# Mutating a nanobody against an Acidobacteriota cupin

Target, a cupin from Acidobacteriota (possibly one domain of the protein): MKDEQNTNKPEWLESLDAVIAAPEHHKVLLENERVRVLDTRITPGASTPVHTHRWSSVLYILGMSNFVRFDADGNVVFDSRTAQGLPPAGTILWSPPLPAHFVKNVGDGEIRVISVELKD

Starting nanobody (VHH, 125 residues): EVQLVESGGGLVQPGGSLRLSCAASGFTIRFNFLAWFRQAPGKEREGVSGIRVGDDSTYYADSVKGRFTISSDNAKNTVYLQMNSLRPEDTAVYYCARTRDYWVSLSAGGYFDYWGKGTLVTVSS

Computed backbone of the complex, before any changes:
């Protein structure tokens, strides 16, 4: 019997994990029982498949471009063009777990981010 | 424990001004995105303004641009909303909220993980 509906946690489908659902965009650089380190790349004009990130992560920005984040139904969650700029290379950010979403690179540069996912 | 405490609400005439404060405890506001939401009776809660503390990027709903200003004070661990040229349609309970997600918009309120109890702003003649 499954009772994930009673735990207040989102169900994390393995088929939607970033590395499984979006393998062309998420390459594993290192993985052990504590962390998974991803090299994330999205070229200009590309959209990722719908995927999740189940763990919180530390992000190291190698390059940013304007992008749009969509939920699984295609609604816009965030459009970077409405922000007052993009974080420069070398910026370190925190990301909470992300439910099902996809990202389209709407700029003319490559999005490249190293993420250290924290397995807890 | 993480807490956000709003203050500064009250009754004001149209055209008047109020300054709301959101005092944070249990975390440092630096590197967080803090935002004001409001909810009028019978309406859905809506995003008003946000600030990413540290790089000072600011965000405003179209309905408040030019009238409201968000700011922060790291030393007091507090975020402020200066509300000028107030209108009756600004009447609402104003809530302070926080997220650590760098890439979230005011329309994605479900991404905010801590909320204050709110402060009432009434704009009436």
């Amino acid at each position: 019997m499954k009772d994930e509906q009673n735990t207040n946690k989102p169900e994390w489908l393995e088929s939607l994990d970033a590395v499984i659902a979006a393998p062309e965009h998420h390459k594993v650089l290192l993985e052990n029982e504590r962390v998974r380190v991803l090299d994330t790349r999205i070229t200009p004009g590309a959209s990722t498949p719908v995927h999740t990130h189940r763990w919180s992560s530390v992000l190291y920005i190698l390059g940013m471009s304007n992008f749009v984040r969509f939920d699984a139904d295609g609604n816009v969650v965030f459009d970077s063009r409405t922000a007052q700029g993009l974080p420069p290379a070398g910026t370190i950010l925190w990301s909470p777990p992300l439910p099902a979403h996809f990202v389209k690179n709407v700029g003319d540069g490559e999005i490249r981010v190293i993420s250290v996912e924290l397995k807890d | 424990e993480v807490q956000l405490v709003e203050s500064g609400g009250g009754l004001v005439q149209p055209g008047g001004s109020l300054r709301l404060s959101c005092a944070a405890s249990g975390f440092t506001i630096r590197f967080n995105f803090l935002a004001w939401f409001r909810q009028a009776p019978g309406k859905e809660r809506e995003g008003v303004s946000g600030i990413r503390v540290g790089d000072d990027s600011t965000y405003y709903a179209d309905s408040v641009k030019g009238r409201f200003t968000i700011s922060s004070d790291n030393a007091k661990n507090t975020v402020y909303l200066q509300m000028n040229s107030l209108r009756p349609e600004d009447t609402a309970v104003y809530y302070c909220a926080r997220t650590r997600d760098y890439w979230v918009s005011l329309s994605a309120g479900g991404y905010f993980d801590y909320w204050g109890k709110g402060t009432l702003v009434t704009v009436s003649s």

The site lay across several target strands and their neighbouring loops. From the binder's CDR3, Trp103 reached into a hydrophobic patch including target Phe67, Phe78 and Leu93, while Asp101 formed a salt bridge with target Arg69. CDR2 met the target loop at Ala83 and Gln84.

All structures and binding outcomes here were predicted by computer, not measured. Numbering is sequential along each chain rather than by an antibody scheme. Each step mutated the best binder so far, called the reference, and was compared with it.

## Step 1: Arg100Glu/Tyr102Trp

Arg100Glu/Tyr102Trp in CDR3 improved predicted binding and became the reference. Binder Glu100 lay against target Trp94, as the arginine had, and also reached Pro96. Binder Trp102 only grazed target Phe78 and Trp94, whereas the tyrosine had rested on Pro87 and Leu93. The added proline contact may have helped, but neither mutation was tested alone.

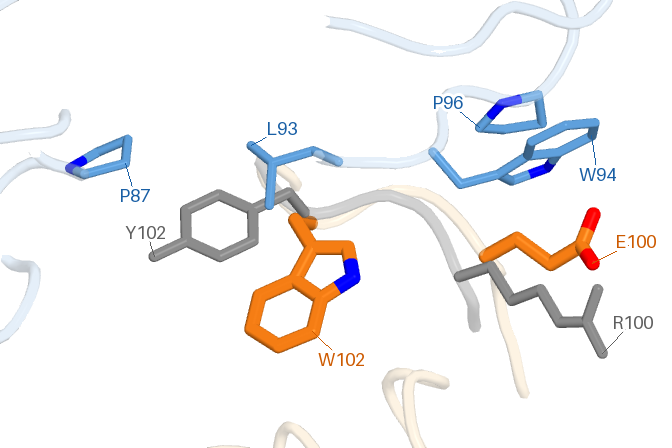
Arg100Glu/Tyr102Trp, with old side chains in gray, new ones in orange, and target Pro87, Leu93, Trp94 and Pro96 in blue. The close-ups each come from a single predicted structure, whose polar contacts are dashed; the description keeps to bonds found in a majority of the models.

## Step 2: Asp55Leu

With Asp55Leu in CDR2, predicted binding was improved, and the mutation was carried forward. The aspartate had no stable partner, while leucine settled against target Leu93, plausibly extending the hydrophobic interface. Binder Ser57 and Trp102 also gained hydrogen bonds to the target backbone at Gln84 and Trp94, respectively, so some of the benefit may have been indirect.

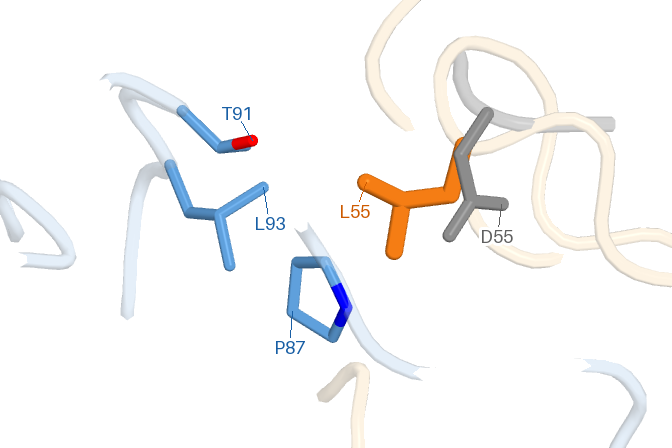
Asp55Leu near target Pro87, Thr91 and Leu93, with the old binder laid onto the new pose.

## Step 3: Ser57Phe/Trp102Phe/Trp103Phe/Ala108Ser

Ser57Phe/Trp102Phe/Trp103Phe/Ala108Ser greatly reduced predicted binding. In CDR2, Phe57 traded the hydrogen bond to target Gln84 for contact with Gly85 and Leu86. In CDR3, Phe102 stayed on target Leu93 but lost the bond to Trp94. Binder Phe103 kept the tryptophan's contacts, and Ser108 bonded to the backbone of target Val77. Removing side-chain hydrogen-bond donors at 57 and 102 was a plausible cost, though it was not isolated.

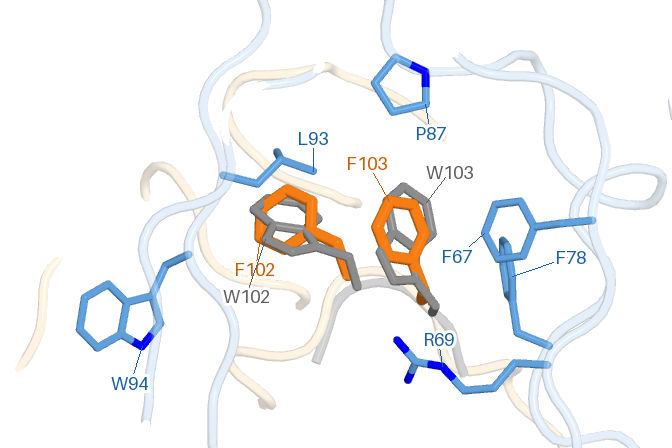
Trp103Phe and Trp102Phe among target Phe67, Arg69, Phe78, Leu93 and Trp94.

## Step 4: Val104Gly

Predicted binding was sharply reduced by Val104Gly in CDR3. The valine had leaned on target Val77, and the mutant could not be placed reliably on the target. Glycine removes a nonpolar side chain and frees the backbone, so it may have cost both packing and loop shape.

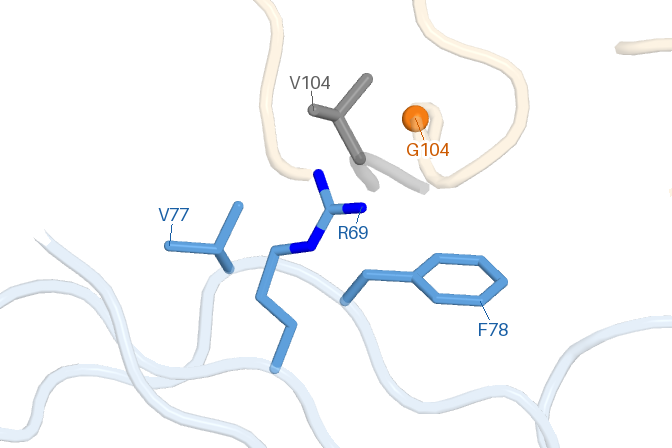
Val104Gly with target Arg69, Val77 and Phe78.

## Step 5: Phe112Leu

Phe112Leu, late in CDR3, left predicted binding much reduced. Neither side chain held a lasting contact with the target, so direct contacts did not explain this. Elsewhere, binder Leu55 left target Leu93, and binder Ser57 and Trp102 lost their hydrogen bonds. The phenylalanine may have supported the loop from within the nanobody.

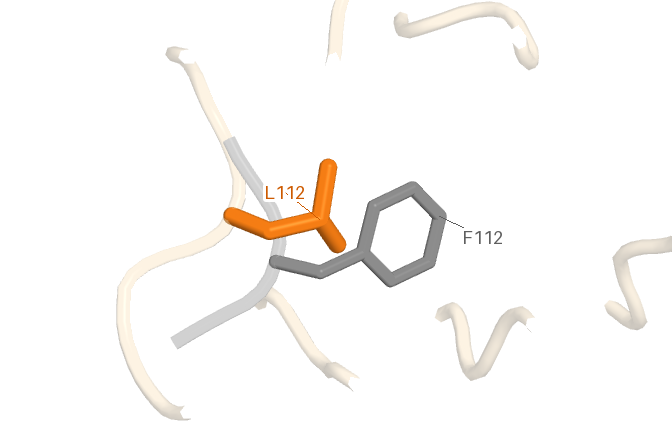
Phe112Leu, with no target residue close enough to be drawn.

## Step 6: Arg52Tyr/Ser57Glu

The CDR2 pair Arg52Tyr/Ser57Glu strongly reduced predicted binding. Binder Arg52 had rested on target Phe78, and Ser57 had bonded to the backbone of target Gln84. Neither replacement found a partner, and the nanobody shifted on the target. Glutamate may have been too long to replace the serine hydroxyl, but its effect could not be separated from the tyrosine's.

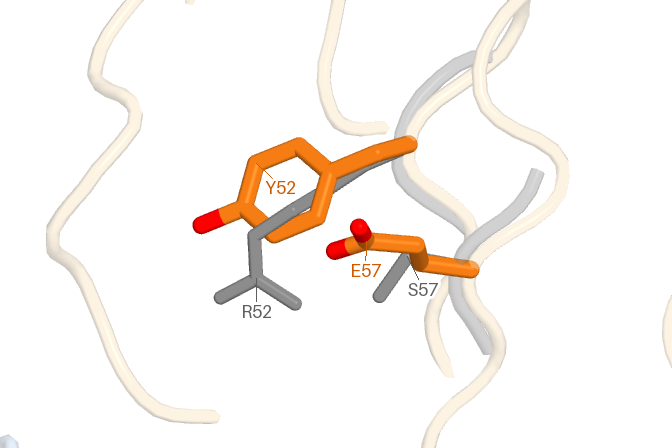
Ser57Glu and Arg52Tyr, with the old binder laid onto the new pose and no target residue near enough to draw.

## Step 7: Glu100Leu/Gly110Tyr

After Glu100Leu/Gly110Tyr in CDR3, predicted binding was reduced. Binder Leu100 covered target Trp94 and Pro96 as glutamate had, and Tyr110 gave up only a glancing contact with target Gln5. Binder Leu55 came off target Leu93, and Trp102 lost its bond to target Trp94. The contacts at the mutated positions offered little explanation.

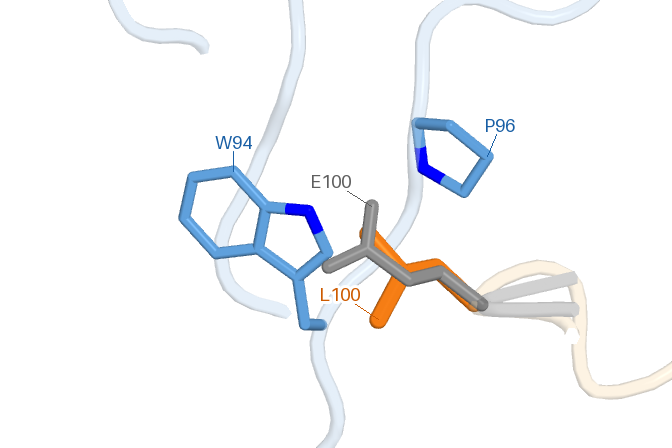
Glu100Leu beside target Trp94 and Pro96.

## Step 8: Trp103Asp/Gly109His/Gly110His/Phe112Tyr

Trp103Asp/Gly109His/Gly110His/Phe112Tyr, all in CDR3, reduced predicted binding by a wide margin. No dependable bound arrangement emerged. Of these binder residues, only Trp103 had been firmly engaged, against target Phe67, Phe78, Pro87 and Leu93. Burying a carboxylate among nonpolar groups is costly, which made Asp103 a likely contributor, although the other mutations could have distorted the loop.

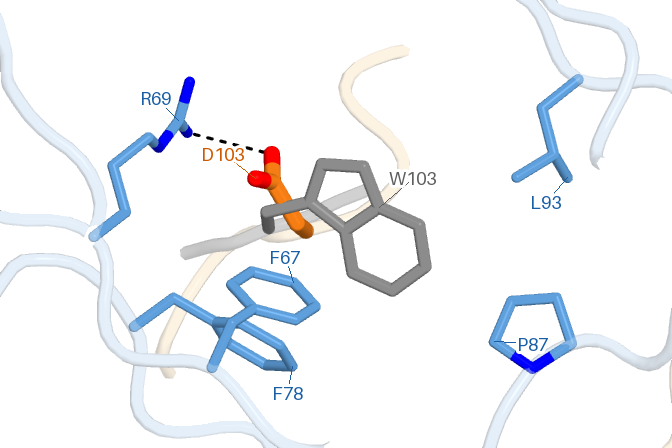
Trp103Asp with target Phe67, Arg69, Phe78, Pro87 and Leu93.

## Step 9: Arg52Lys/Ser57Ala/Gly110Gln/Phe112Trp

Predicted binding was reduced with Arg52Lys/Ser57Ala/Gly110Gln/Phe112Trp. Binder Lys52 only brushed target Phe78, where arginine had packed, and Ala57 lacked the hydroxyl that had bonded to target Gln84. Binder Gln110 and Trp112 made no persistent contact. A looser CDR2 was one possible cause, and altered packing within CDR3 another.

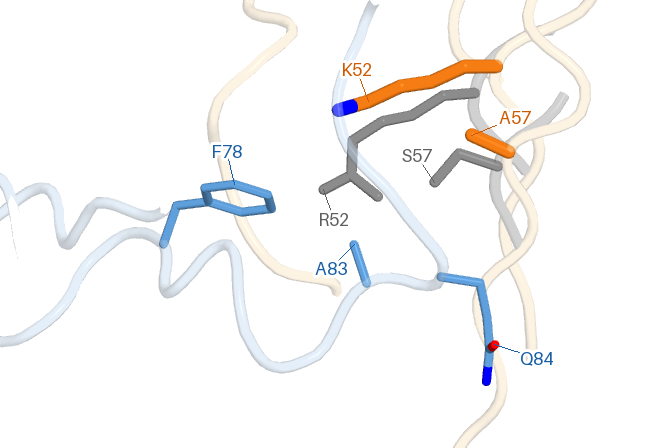
Arg52Lys and Ser57Ala near target Phe78, Ala83 and Gln84.

## Step 10: Thr28Asp/Arg52Asn/Trp103Phe/Ala108Ser

Thr28Asp/Arg52Asn/Trp103Phe/Ala108Ser improved predicted binding and replaced the step 2 design as the reference. Binder Phe103 no longer reached target Pro87 or Leu93, but stayed on Phe67 and Phe78 and kept its backbone hydrogen bond to Arg69. Binder Asn52 gave up target Phe78, position 28 in CDR1 remained out of contact, and Ser108 skimmed target Val76 and Val77.

In CDR2, Leu55 moved from target Leu93 to Pro87, Ser57 gained target Ala83, and Tyr59 gained target Thr82. That closer fit may have helped, though no single mutation could be credited. Binder Trp102 lost its bond to target Trp94 here too, so neither that bond nor Leu55's former contact appeared essential.

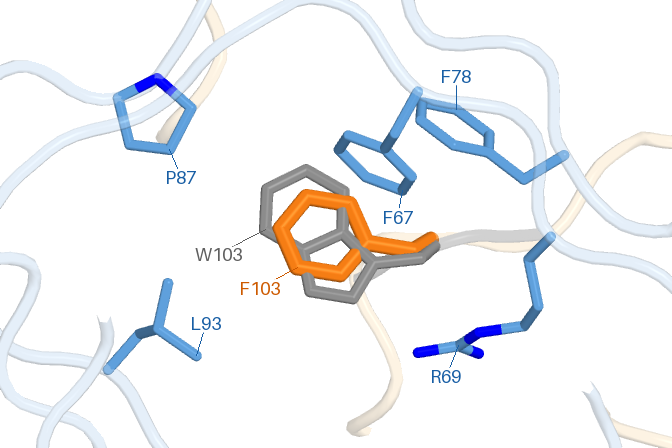
Trp103Phe with target Phe67, Arg69, Phe78, Pro87 and Leu93.

## Step 11: Asp101Glu/Phe103Leu

Asp101Glu/Phe103Leu in CDR3 heavily reduced predicted binding. Binder Glu101 retained the salt bridge to target Arg69 and the contact with Pro96. Binder Leu103 still met target Phe67 and Phe78, but now lay against Arg69 without the backbone hydrogen bond. Binder Glu100 also lost a hydrogen bond to target Trp94. The longer acid, the missing aromatic ring, or both may have displaced the loop.

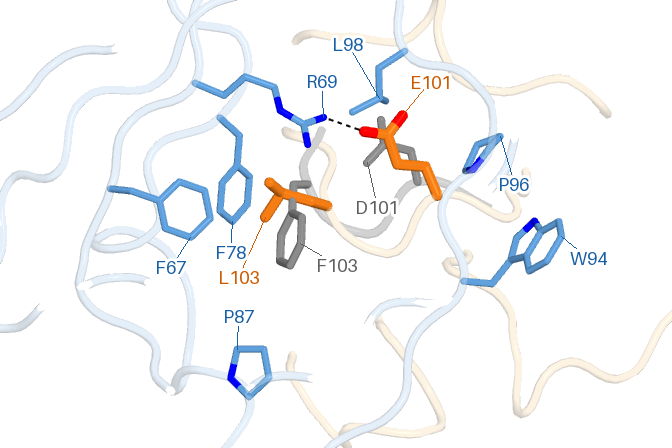
Phe103Leu and Asp101Glu among target Phe67, Arg69, Phe78 and Pro96.

## Step 12: Asp101Met

On its own, Asp101Met greatly reduced predicted binding. Methionine lay along target Pro96 and Leu98 but could not form the salt bridge with Arg69. Binder Ser57 and Val104 also lost their target contacts. The added nonpolar contact apparently did not compensate for a charge pair that may have held CDR3 in position.

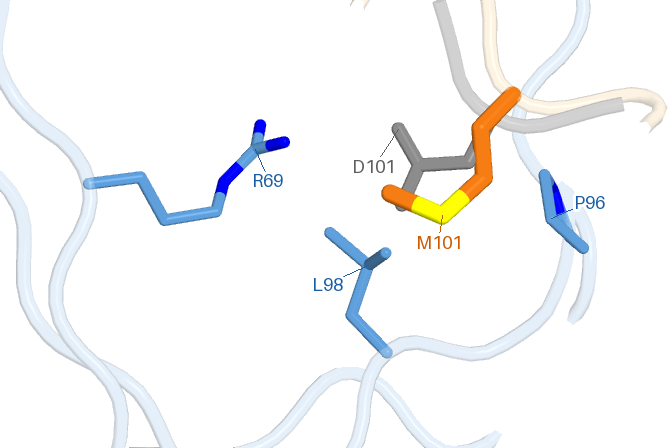
Asp101Met beside target Arg69, Pro96 and Leu98.

## Step 13: Tyr59Met

With Tyr59Met in CDR2, predicted binding was strongly reduced. Tyrosine had covered target Thr82 and Ala83, whereas methionine went to Phe78, and binder Ser57 slipped off target Ala83. Binder Phe103 gained target Pro87 and Leu93 without rescuing the design. The broad, rigid ring probably seated this edge of the interface better than a flexible chain.

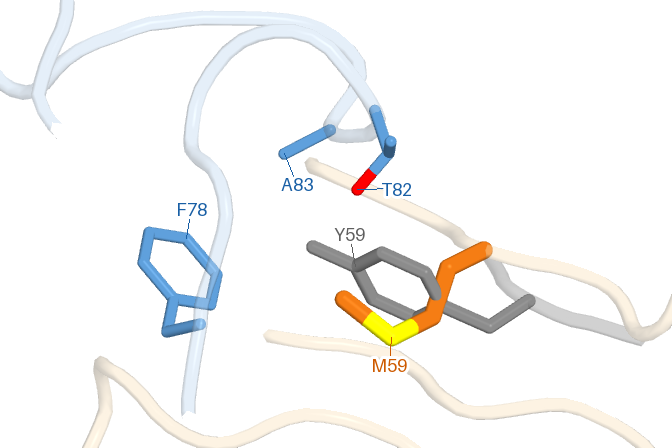
Tyr59Met near target Phe78, Thr82 and Ala83.

## Step 14: Trp102Phe/Asp113Ser

The CDR3 pair Trp102Phe/Asp113Ser sharply reduced predicted binding. Binder Phe102 preserved the contact with target Leu93. Binder Asp113 had formed a salt bridge with target Lys2 and a backbone-to-backbone hydrogen bond with Asp3, while serine kept only a faint contact with Lys2. Losing this hold on the target's N-terminus was a plausible cause, though the smaller ring at 102 could have contributed.

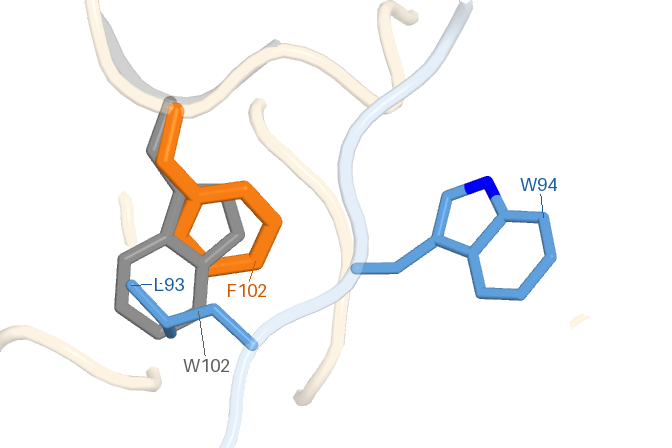
Trp102Phe beside target Leu93 and Trp94.

## Step 15: Ser57Lys

Predicted binding was much reduced by Ser57Lys in CDR2. Serine had nestled against target Ala83 and bonded to the Gln84 backbone, while lysine merely grazed Gly85. Binder Leu55 and Tyr59 also lost target Pro87 and Thr82, respectively. Consistent with the earlier phenylalanine, glutamate and alanine variants, this suggested that the position suited a short side chain able to hydrogen-bond.

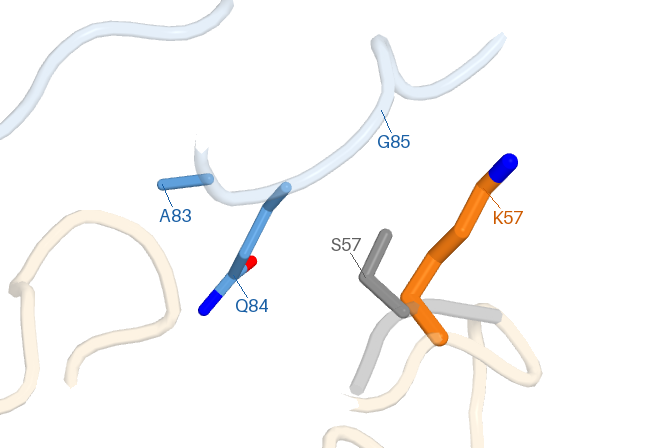
Ser57Lys beside target Ala83, Gln84 and Gly85.

## Step 16: Trp102Thr

Trp102Thr in CDR3 reduced predicted binding severely. Tryptophan had rested on target Leu93, while threonine made only marginal contact with Phe78, Leu93 and Trp94. Binder Ser57 lost its hold on the target loop, and Tyr59 left target Thr82. Threonine was probably too small to cover this hydrophobic surface.

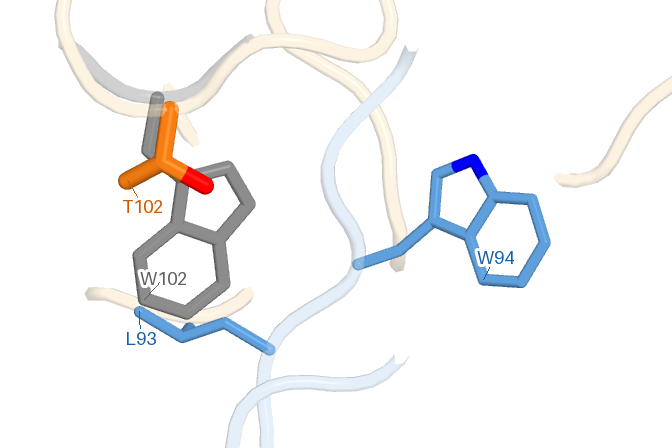
Trp102Thr with target Leu93 and Trp94.

## Step 17: Tyr59Leu/Glu100Asp/Phe103Asn/Tyr114Gly

For Tyr59Leu/Glu100Asp/Phe103Asn/Tyr114Gly, predicted binding was greatly reduced. The nanobody shifted, although its Leu59, Asp100 and Asn103 kept their predecessors' partners, and Asn103 added a hydrogen bond to target Arg69. Binder Gly114 lost the tyrosine's packing against target Met1 and Lys2. That loss and a polar amide facing target Phe67 and Phe78 were both plausible costs, but neither was isolated.

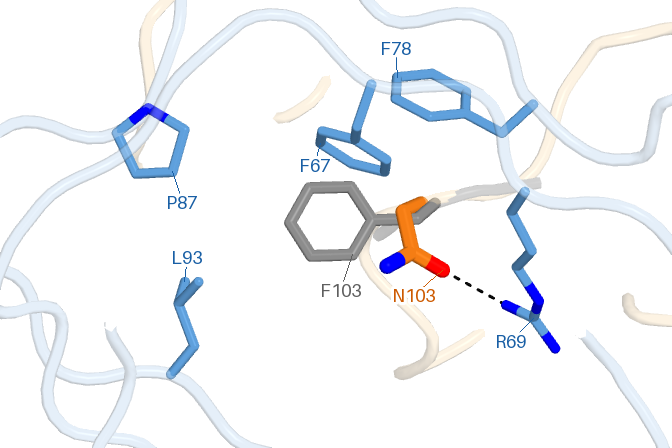
Phe103Asn with target Phe67, Arg69, Phe78, Pro87 and Leu93.

## The final design

The best design came from step 10, with a confidently modelled interface and predicted binding greatly improved over the start. It carried Thr28Asp/Arg52Asn/Asp55Leu/Arg100Glu/Tyr102Trp/Trp103Phe/Ala108Ser.

Final sequence: EVQLVESGGGLVQPGGSLRLSCAASGFDIRFNFLAWFRQAPGKEREGVSGINVGLDSTYYADSVKGRFTISSDNAKNTVYLQMNSLRPEDTAVYYCARTEDWFVSLSSGGYFDYWGKGTLVTVSS

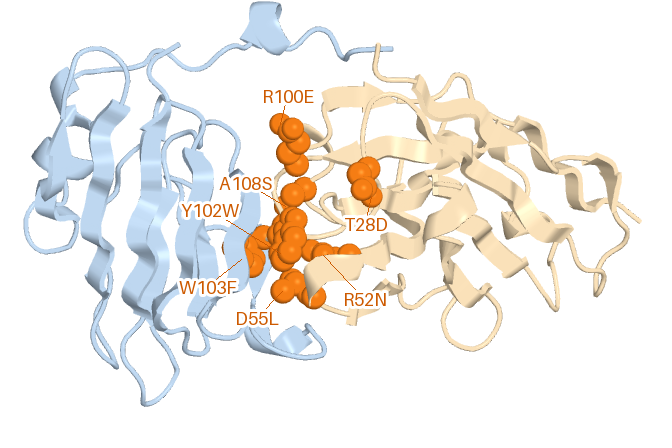
The final complex, with the target in pale blue, the binder in pale orange, and side chains that differ from the start as orange spheres.

## What this target wants from a binder

The predictions favored a CDR3 with acidic residues next to hydrophobic ones. Binder Glu100 packed against target Trp94 and Pro96, hydrogen-bonding to the former, and binder Asp101 paired with target Arg69. Next came a large aromatic at 102 over target Leu93, an aromatic at 103 against target Phe67 and Phe78, and valine at 104 on target Val77, whose backbone bonded to binder Ser105.

In CDR2, they favored a nonpolar Leu55 by target Pro87, the small hydroxyl of Ser57 at the backbone of target Gln84, and the ring of Tyr59 over target Thr82 and Ala83. Binder Tyr111 covered target Val77 and Pro99, while binder Asp113, Tyr114 and framework Trp115 held the target's N-terminus, which might be presented differently if this sequence is part of a longer protein.

Single mutations argued against lysine at binder position 57, methionine at 59 or 101, threonine at 102, glycine at 104 and leucine at 112, even though that last position had no stable target contact. With less certainty, combined mutations argued against a non-aromatic residue at 103 and against removing the acid at 113 or the ring at 114.